Q: What surface of the target does this minibinder cover?

A: A mostly helical patch on a phosphoglycolate phosphatase-like HAD superfamily hydrolase from Actinomycetes, where leucines and an alanine lie among charged side chains. All structures and outcomes here are computed, not measured.

Q: The target sequence is: MPEKVLVLWDIDRTLLYVGTTDRRVYQDAFARVVGRPAERLPARGTGVTMPLAVRELLRANGVTGEAEVERLADRVIELMPELLESRVPEMRQEGQVMVGAEAALRAVWAADALVPGVLTGNLRRSAEIKLGVFSLDGFVDTEVGAYASDDAHRPALVSIAQQRAAAKYGTRFARDNTVIIGDSLEDVRTGLLGGAKVIGVASGTVGARDLADAGADRVVADLLNPRLLLKSIADLTSAARREQKAGDAG

The 66-residue starting binder is: MEFSEEVIKKIKEFMEEDEELKKLLEKFFKEYPKSASIQILAQIVMSSKNPKELKMYIKIYMKKLS

Co-folded model of the target and the binder:
């Protein structure tokens, strides 16, 4: 069997941007569950999973008992996809596809050796809504991805995605043939701890120097050059291909 | 770059349990003082359950950065 590479796309600020929609969903869900408006938003940045962000939101707004935080978090999380769906017109109006993202997605989708999945801090339904709003859902295999619905600890999502991809495609995925494409320091940490190579895309709030200094295996300024992206994926996974060829010849 | 109060508190608690952690952190700061590396270290501290796990992740990260 030819060696395959699992390509795990981050969503927010890598492929698409939803404007203020996520913040409003957090605010709406908090108000509905807690019965009062949130006065503070959590300090955490891009790449934090939605379940962790909800817990921080509750704590920042005066919910201090851990049992109460957990109960209220479950209720807030449960509402979030529905509330996001109700804001689809807002997402279309304020949001956008990140520059080059569709061409990059199409290039990866078209490459027979690449398995395109999602690895995201979004809940699964939220990720599906976002991808669908911008017509990007046709260029990823959502069944081999991993989402905050699977685990709030982002590095744990790597092994979940690898297991799903292995079950579907009949090959094993590990660090040497898994590539995360994302814009945040959290994406770099996720690859480090979870077992993947990382291509940092300096299209979000983190600059190229910081992505490199944090330990991204490769950094690109944006997704405008699909050939550069495909070459970067190939270069980062070349050891896996060399081992496969040696085994086949031997 | 300054750690948050929560990161500092957690590091102090772990160092009380593990003397080798202090030496490892000092080595990290000496070798990898850049802001982005320190931000990743802070995230590792906050997600670690105990000093053994923290030391394991610091060593993995230092190897990655080397």
């Amino acid at each position: 069997m030819p060696e395959k590479v699992l390509v795990l796309w981050d969503i927010d600020r890598t492929l698409l941007y939803v404007g203020t929609t996520d913040r409003r969903v957090y605010q709406d869900a908090f108000a509905r569950v807690v019965g009062r408006p949130a006065e503070r938003l959590p300090a955490r940045g891009t790449g934090v999973t939605m379940p962790l962000a909800v817990r921080e939101l509750l704590r920042a707004n005066g919910v201090t008992g851990e049992a109460e935080v957990e109960r209220l978090a479950d209720r807030v999380i449960e509402l979030m996809p529905e509330l996001l769906e109700s804001r689809v017109p807002e997402m279309r109006q304020e949001g956008q596809v990140m520059v080059g993202a569709e061409a990059a997605l199409r290039a990866v989708w078209a490459a027979d050796a690449l398995v395109p999945g999602v690895l995201t801090g979004n809940l699964r339904r939220s990720a599906e809504i976002k991808l669908g709003v911008f017509s990007l859902d046709g260029f990823v295999d959502t069944e081999v991805g991993a989402y905050a619905s699977d685990d709030a600890h982002r590095p744990a999502l790597v092994s979940i995605a690898q297991q799903r991809a292995a079950a579907k495609y009949g090959t094993r995925f590990a660090r040497d043939n898994t590539v995360i494409i994302g814009d945040s320091l959290e994406d770099v940490r996720t690859g480090l701890l979870g077992g993947a190579k990382v291509i940092g895309v300096a299209s979000g709030t983190v600059g190229a120097r910081d992505l490199a200094d944090a330990g991204a295996d490769r950094v690109v300024a944006d997704l405008l050059n699909p050939r550069l992206l495909l070459k970067s994926i190939a270069d980062l996974t070349s050891a896996a291909r060399r081992e496969q060829k040696a085994g086949d010849a031997g | 770059m300054e750690f948050s109060e929560e990161v500092i508190k957690k590091i102090k608690e772990f160092m009380e349990e593990d003397e080798e952690l202090k030496k490892l952190l000092e080595k990290f700061f000496k070798e990898y003082p850049k802001s982005a590396s320190i931000q990743i270290l802070a995230q590792i501290v906050m997600s670690s359950k105990n000093p053994k796990e923290l030391k394991m992740y610091i060593k993995i990260y230092m190897k990655k950065l080397s």

How do they meet?

A: The binder's third helix lies across target Leu185, Arg189, Asp213 and Ala214, and its fourth reaches target Leu192 and Leu193. Each step makes substitutions in the template, meaning the best binder design so far.

Q: What comes of glutamate in place of Ser47, in the third helix?

A: It is predicted to be neutral, so the template stays. Serine's hydrogen bond to target Arg189 gives way to packing and a salt bridge with that residue, apparently an even trade.

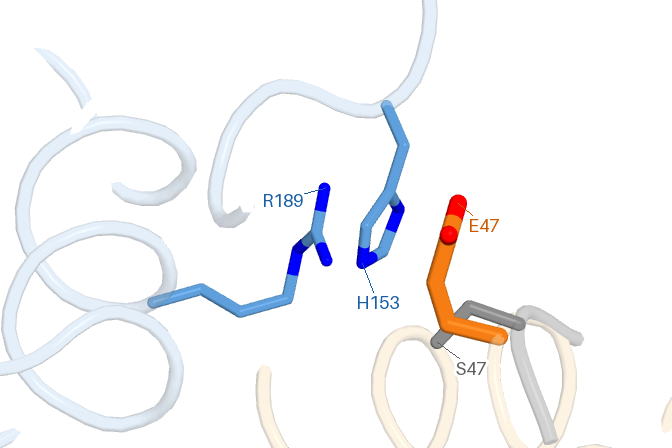
Glutamate in place of Ser47 near target His153 and Arg189, with the old side chain gray, the new one orange and target residues blue. Each close-up shows one of several predicted models, with close polar atoms joined by dashes; the discussion ignores those that don't recur across predictions.

Q: And phenylalanine in place of Tyr61, in the fourth helix?

A: That ranks lower. Tyrosine rests against target Leu192 and Ala214 and hydrogen-bonds to the Ala214 backbone. The variant has no reliable pose, but phenylalanine lacks only the hydroxyl, which suggests that this bond matters.

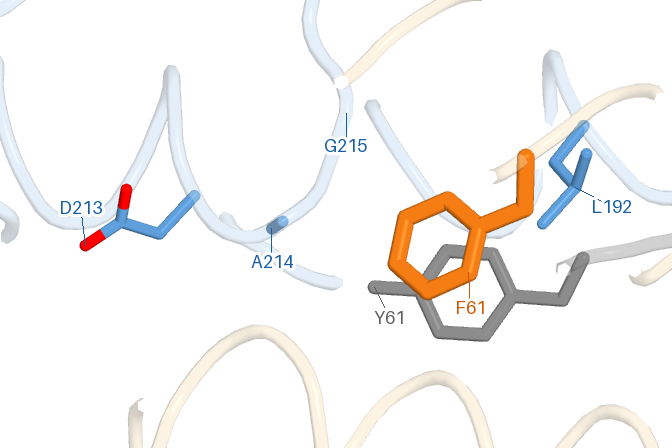
Phenylalanine in place of Tyr61, with target Leu192, Asp213, Ala214 and Gly215.

Q: What about glutamine in place of Tyr61?

A: It is a far poorer predicted binder, and cannot be placed with confidence. Glutamine can form hydrogen bonds, but probably lacks the reach and packing surface of the ring.

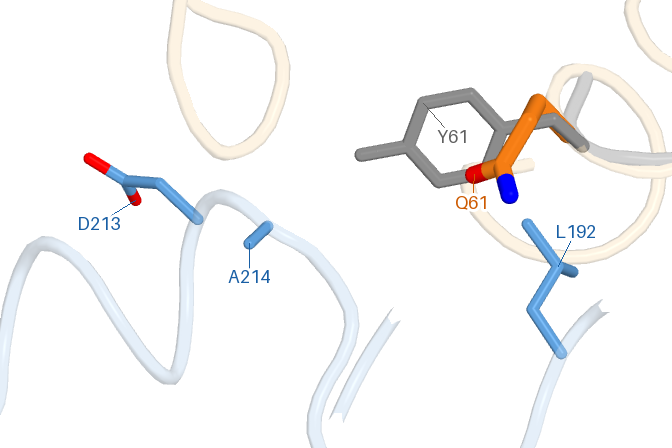
Glutamine in place of Tyr61, overlaid on the template's pose beside target Leu192, Asp213 and Ala214.

Q: Suppose a step combines glutamate in place of Lys34 with lysine in place of both Gln43 and Tyr61?

A: The combination is predicted to be very damaging, and its pose is uncertain. In the template, loop residue Lys34 forms a salt bridge with target Asp213, and Gln43 hydrogen-bonds to target Arg189. Both positions could now face like charges, though losing Tyr61 might be enough by itself.

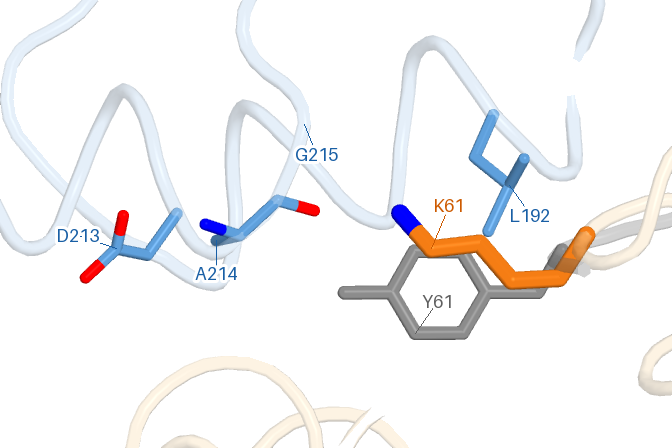
Lysine in place of Tyr61, overlaid on the template's pose near target Leu192 and Ala214.

Q: How do methionine in place of Lys34, phenylalanine in place of Ser37 and leucine in place of Lys64 fare?

A: They rank far lower, with no dependable pose. The template's lysines pair with target Asp213 and Asp217, and its Ser37 hydrogen-bonds to the Asp213 backbone. Nonpolar side chains can do neither job, although their separate effects are unknown.

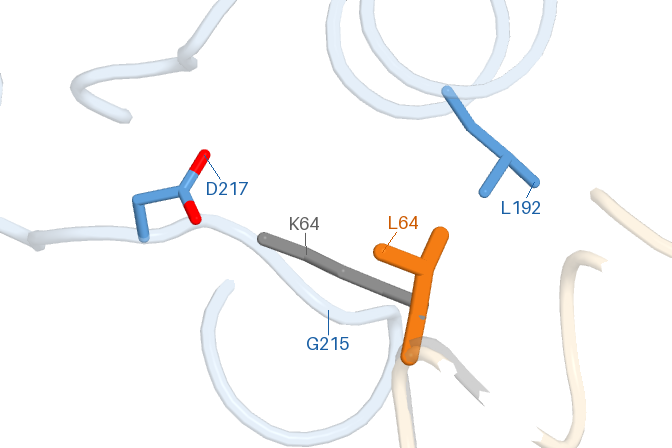
Leucine in place of Lys64, overlaid on the template's pose by target Leu192, Gly215 and Asp217.

Q: What does arginine in place of Lys34 do?

A: It is predicted to be tolerated, leaving the template unchanged. Arginine keeps the packing and salt bridge with target Asp213, and binder Ala36 gains contact with target Leu185. The nearby positive charge of target Arg209 may offset any gain.

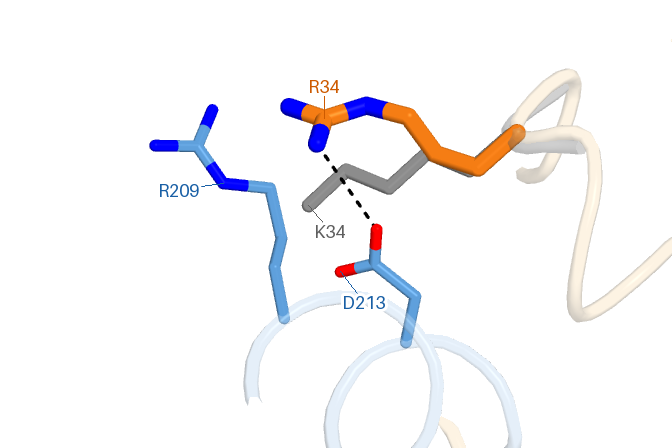
Arginine in place of Lys34, with target Arg209 and Asp213.

Q: And tyrosine in place of both Lys34 and Ile44, with glycine in place of Ser47?

A: This is predicted to diminish binding sharply. It removes the side chains that bond with target Asp213 and Arg189 from positions 34 and 47, and adds a ring where Ile44 only grazes target Arg189, Leu192 and Leu193. Without a trustworthy pose, the cause stays open.

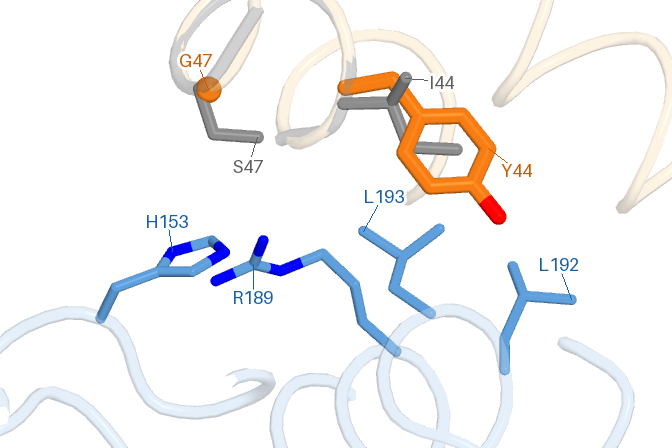
Tyrosine in place of Ile44 and glycine in place of Ser47, overlaid on the template's pose near target Arg189, Leu192 and Leu193.

Q: What happens with tyrosine in place of Ile40?

A: The design ranks far lower and finds no convincing pose. Ile40, on the third helix, nestles among target Leu185, Arg189 and Ala214, a space that is probably too small for tyrosine.

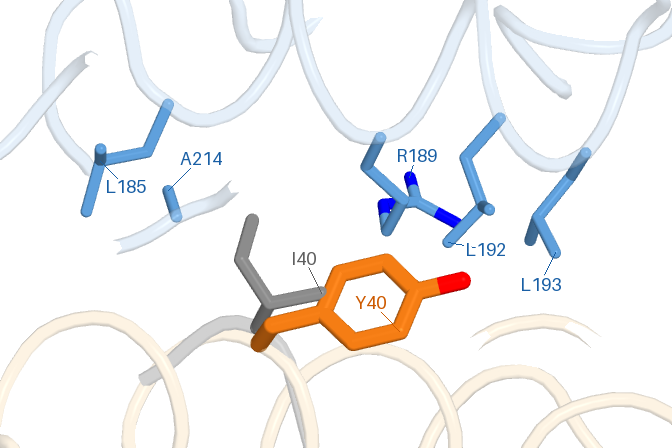
Tyrosine in place of Ile40, overlaid on the template's pose among target Leu185, Arg189 and Ala214.

Q: Consider glutamate in place of Ile44, tryptophan in place of Tyr57 and serine in place of Leu65. What follows?

A: Together they are predicted to be strongly deleterious. In the template, Tyr57 lies against target Leu193, while Ile44 and Leu65 only brush the target. Making those two polar might disturb packing within the binder or near the target's leucines, but the pose is too uncertain to tell.

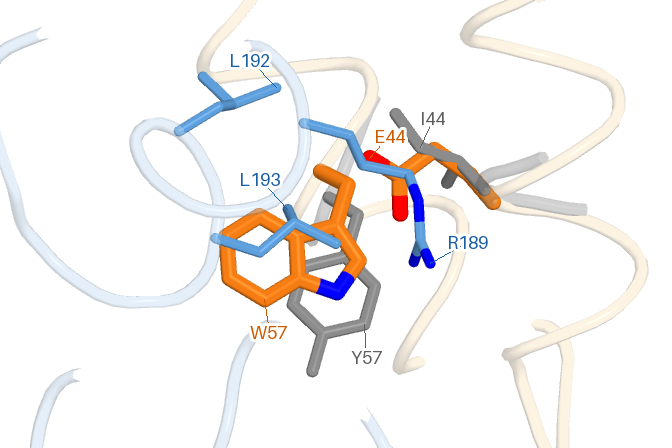
Tryptophan in place of Tyr57 and glutamate in place of Ile44, overlaid on the template's pose by target Arg189, Leu192 and Leu193.

Q: How about tyrosine in place of Lys64?

A: It makes a much poorer predicted binder, with no settled pose. This fourth-helix lysine both touches target Leu192 and pairs with target Asp217. A rigid, uncharged ring cannot form that salt bridge and may also fit badly.

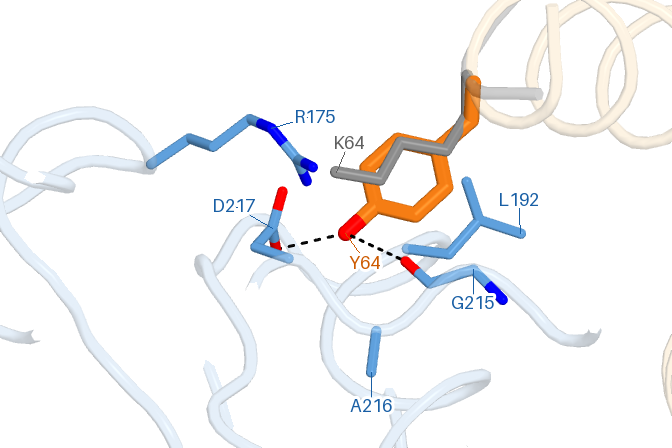
Tyrosine in place of Lys64, with target Arg175, Leu192 and Asp217.

Q: And lysine in place of Glu31, glycine in place of Lys34 and leucine in place of Ile44?

A: That set ranks far lower, and its placement is unreliable. Glu31, in the second helix, has no lasting target contact, and Ile44 has little. Glycine gives up the salt bridge to target Asp213 and may loosen the loop, but no substitution is isolated here.

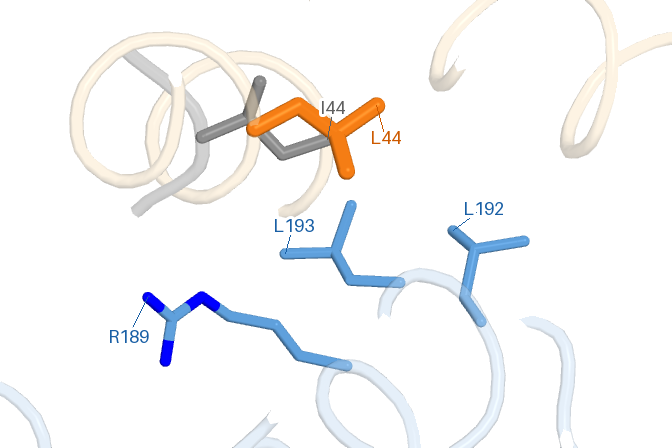
Leucine in place of Ile44, with target Arg189, Leu192 and Leu193.

Q: What is the effect of phenylalanine in place of Tyr57?

A: It ranks about level, so the starting design remains the template. Either ring leans on target Leu193, suggesting that this hydroxyl, unlike that of binder Tyr61, adds little.

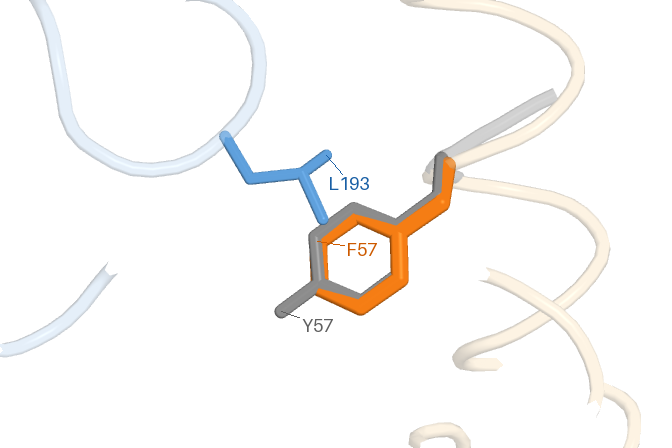
Phenylalanine in place of Tyr57, beside target Leu193.

Q: What of methionine in place of both Gln43 and Ile44, with tryptophan in place of Tyr57?

A: This is predicted to be beneficial, and all three enter the template. Met43 trades the hydrogen bond to target Arg189 for broader packing across Leu185, Glu186 and Arg189. Binder Met44 and Ile60 now join position 57 against target Leu193. Fuller nonpolar coverage plausibly explains the gain, even though binder Lys64 leaves target Asp217 and nears the like charge of Arg175. The credit belongs to the set, since Trp57 also appears in a variant that ranks far lower.

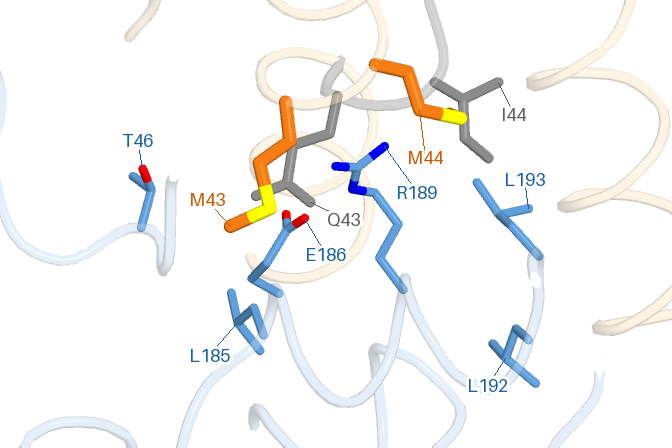
Methionine in place of Gln43 and Ile44, with target Leu185, Glu186, Arg189 and Leu193.

Q: On that template, how do isoleucine in place of Met43, arginine in place of Lys64 and phenylalanine in place of Leu65 do?

A: They are predicted to be highly damaging, and no clear pose emerges. Branched isoleucine may not match methionine's reach, arginine keeps a positive charge that could face target Arg175, and phenylalanine adds bulk where Leu65 hardly meets the target. Any of these could contribute.

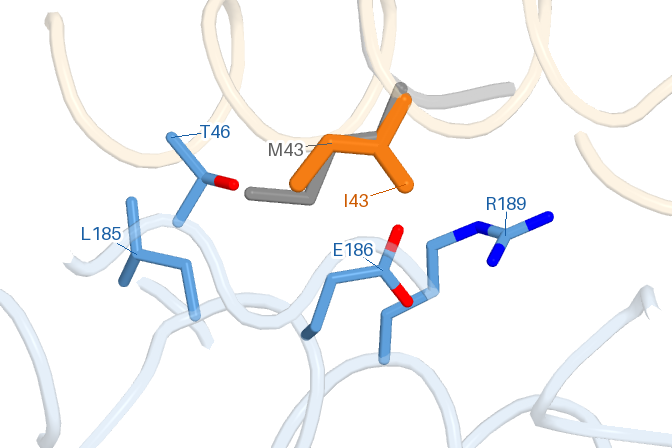
Isoleucine in place of Met43, with target Leu185, Glu186 and Arg189.

Q: And glutamine in place of Ser37?

A: It is predicted to boost binding greatly, and joins the template. Ser37, early in the third helix, hydrogen-bonds to the backbone of target Asp213 in the starting design, but only skims that residue once the methionines and tryptophan are present. Glutamine restores the bond, presumably through its longer reach.

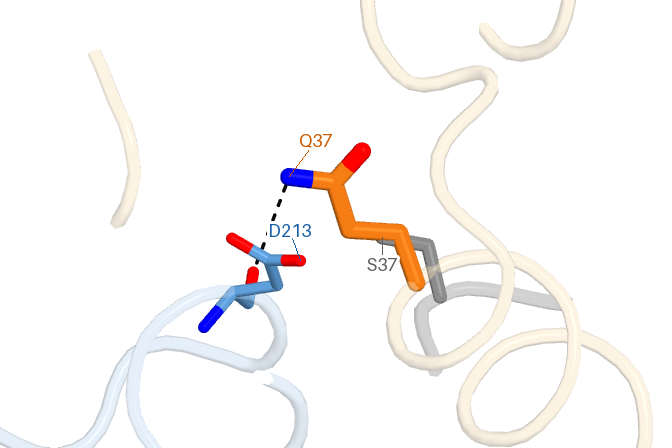
Glutamine in place of Ser37, beside target Asp213.

Q: What about threonine in place of Val7, glutamate in place of Gln39 and glycine in place of Ser47?

A: The result ranks far lower. Position 7, in the first helix, has no steady target contact either way, and position 39 still touches target Leu185. Glycine loses the hydrogen bond to target Arg189 and may weaken the helix, while binder Ile60 loses contact with target Leu193. Those losses may outweigh the salt bridge that binder Lys64 regains with target Asp217.

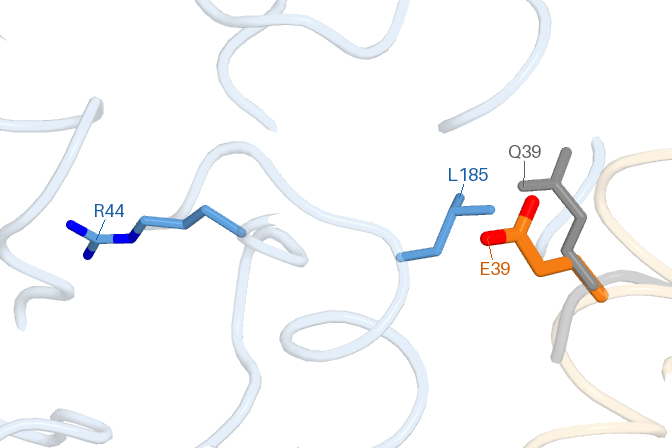
Glutamate in place of Gln39, with target Arg44 and Leu185.

Q: How does glutamate in place of Ser47 fare on this template?

A: Here it is predicted to be severely deleterious. A salt bridge again replaces the hydrogen bond to target Arg189, but glutamate now also touches and hydrogen-bonds to target His153 and sits near target Glu186. That like-charge approach, unseen when the same substitution is neutral in the starting design, may explain the difference.

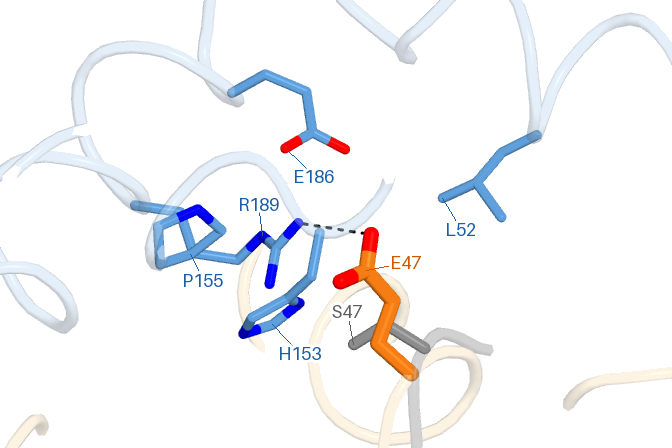
Glutamate in place of Ser47, with target His153, Glu186 and Arg189.

Q: Which design is best overall?

A: The one carrying Gln37, Met43, Met44 and Trp57, a far better predicted binder than the start, with a confidently modelled interface: MEFSEEVIKKIKEFMEEDEELKKLLEKFFKEYPKSAQIQILAMMVMSSKNPKELKMWIKIYMKKLS

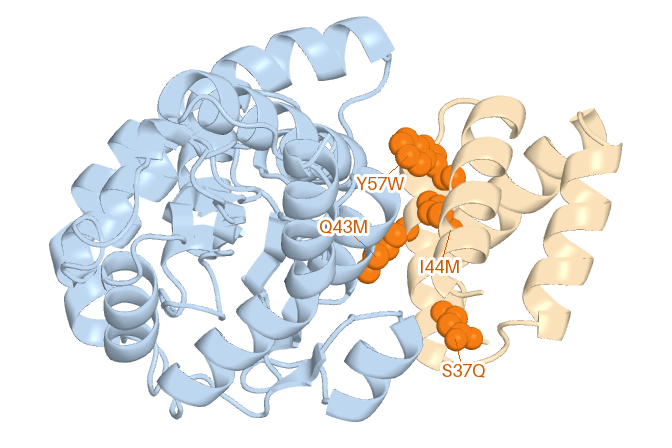
The whole final complex, with the target pale blue, the binder pale orange and side chains that differ from the start as orange spheres.

Q: So what does this target want from a binder?

A: The predictions favor close nonpolar packing: compact Ala36 and Ile40 against target Leu185 and Ala214, flexible Met43 across target Leu185 and Arg189, and Met44, Ile60 and an aromatic residue at 57 around target Leu193. At binder position 61 they favor tyrosine, for both its ring and its hydroxyl.

Around that core, they favor a positive side chain at 34 for target Asp213, a hydrogen-bonding one at 37 long enough to reach that residue's backbone, and serine at 47 for target Arg189. They disfavor tyrosine at 40 or 64, removing several polar contacts at once, and glutamate at 47 when it would lie near target Glu186.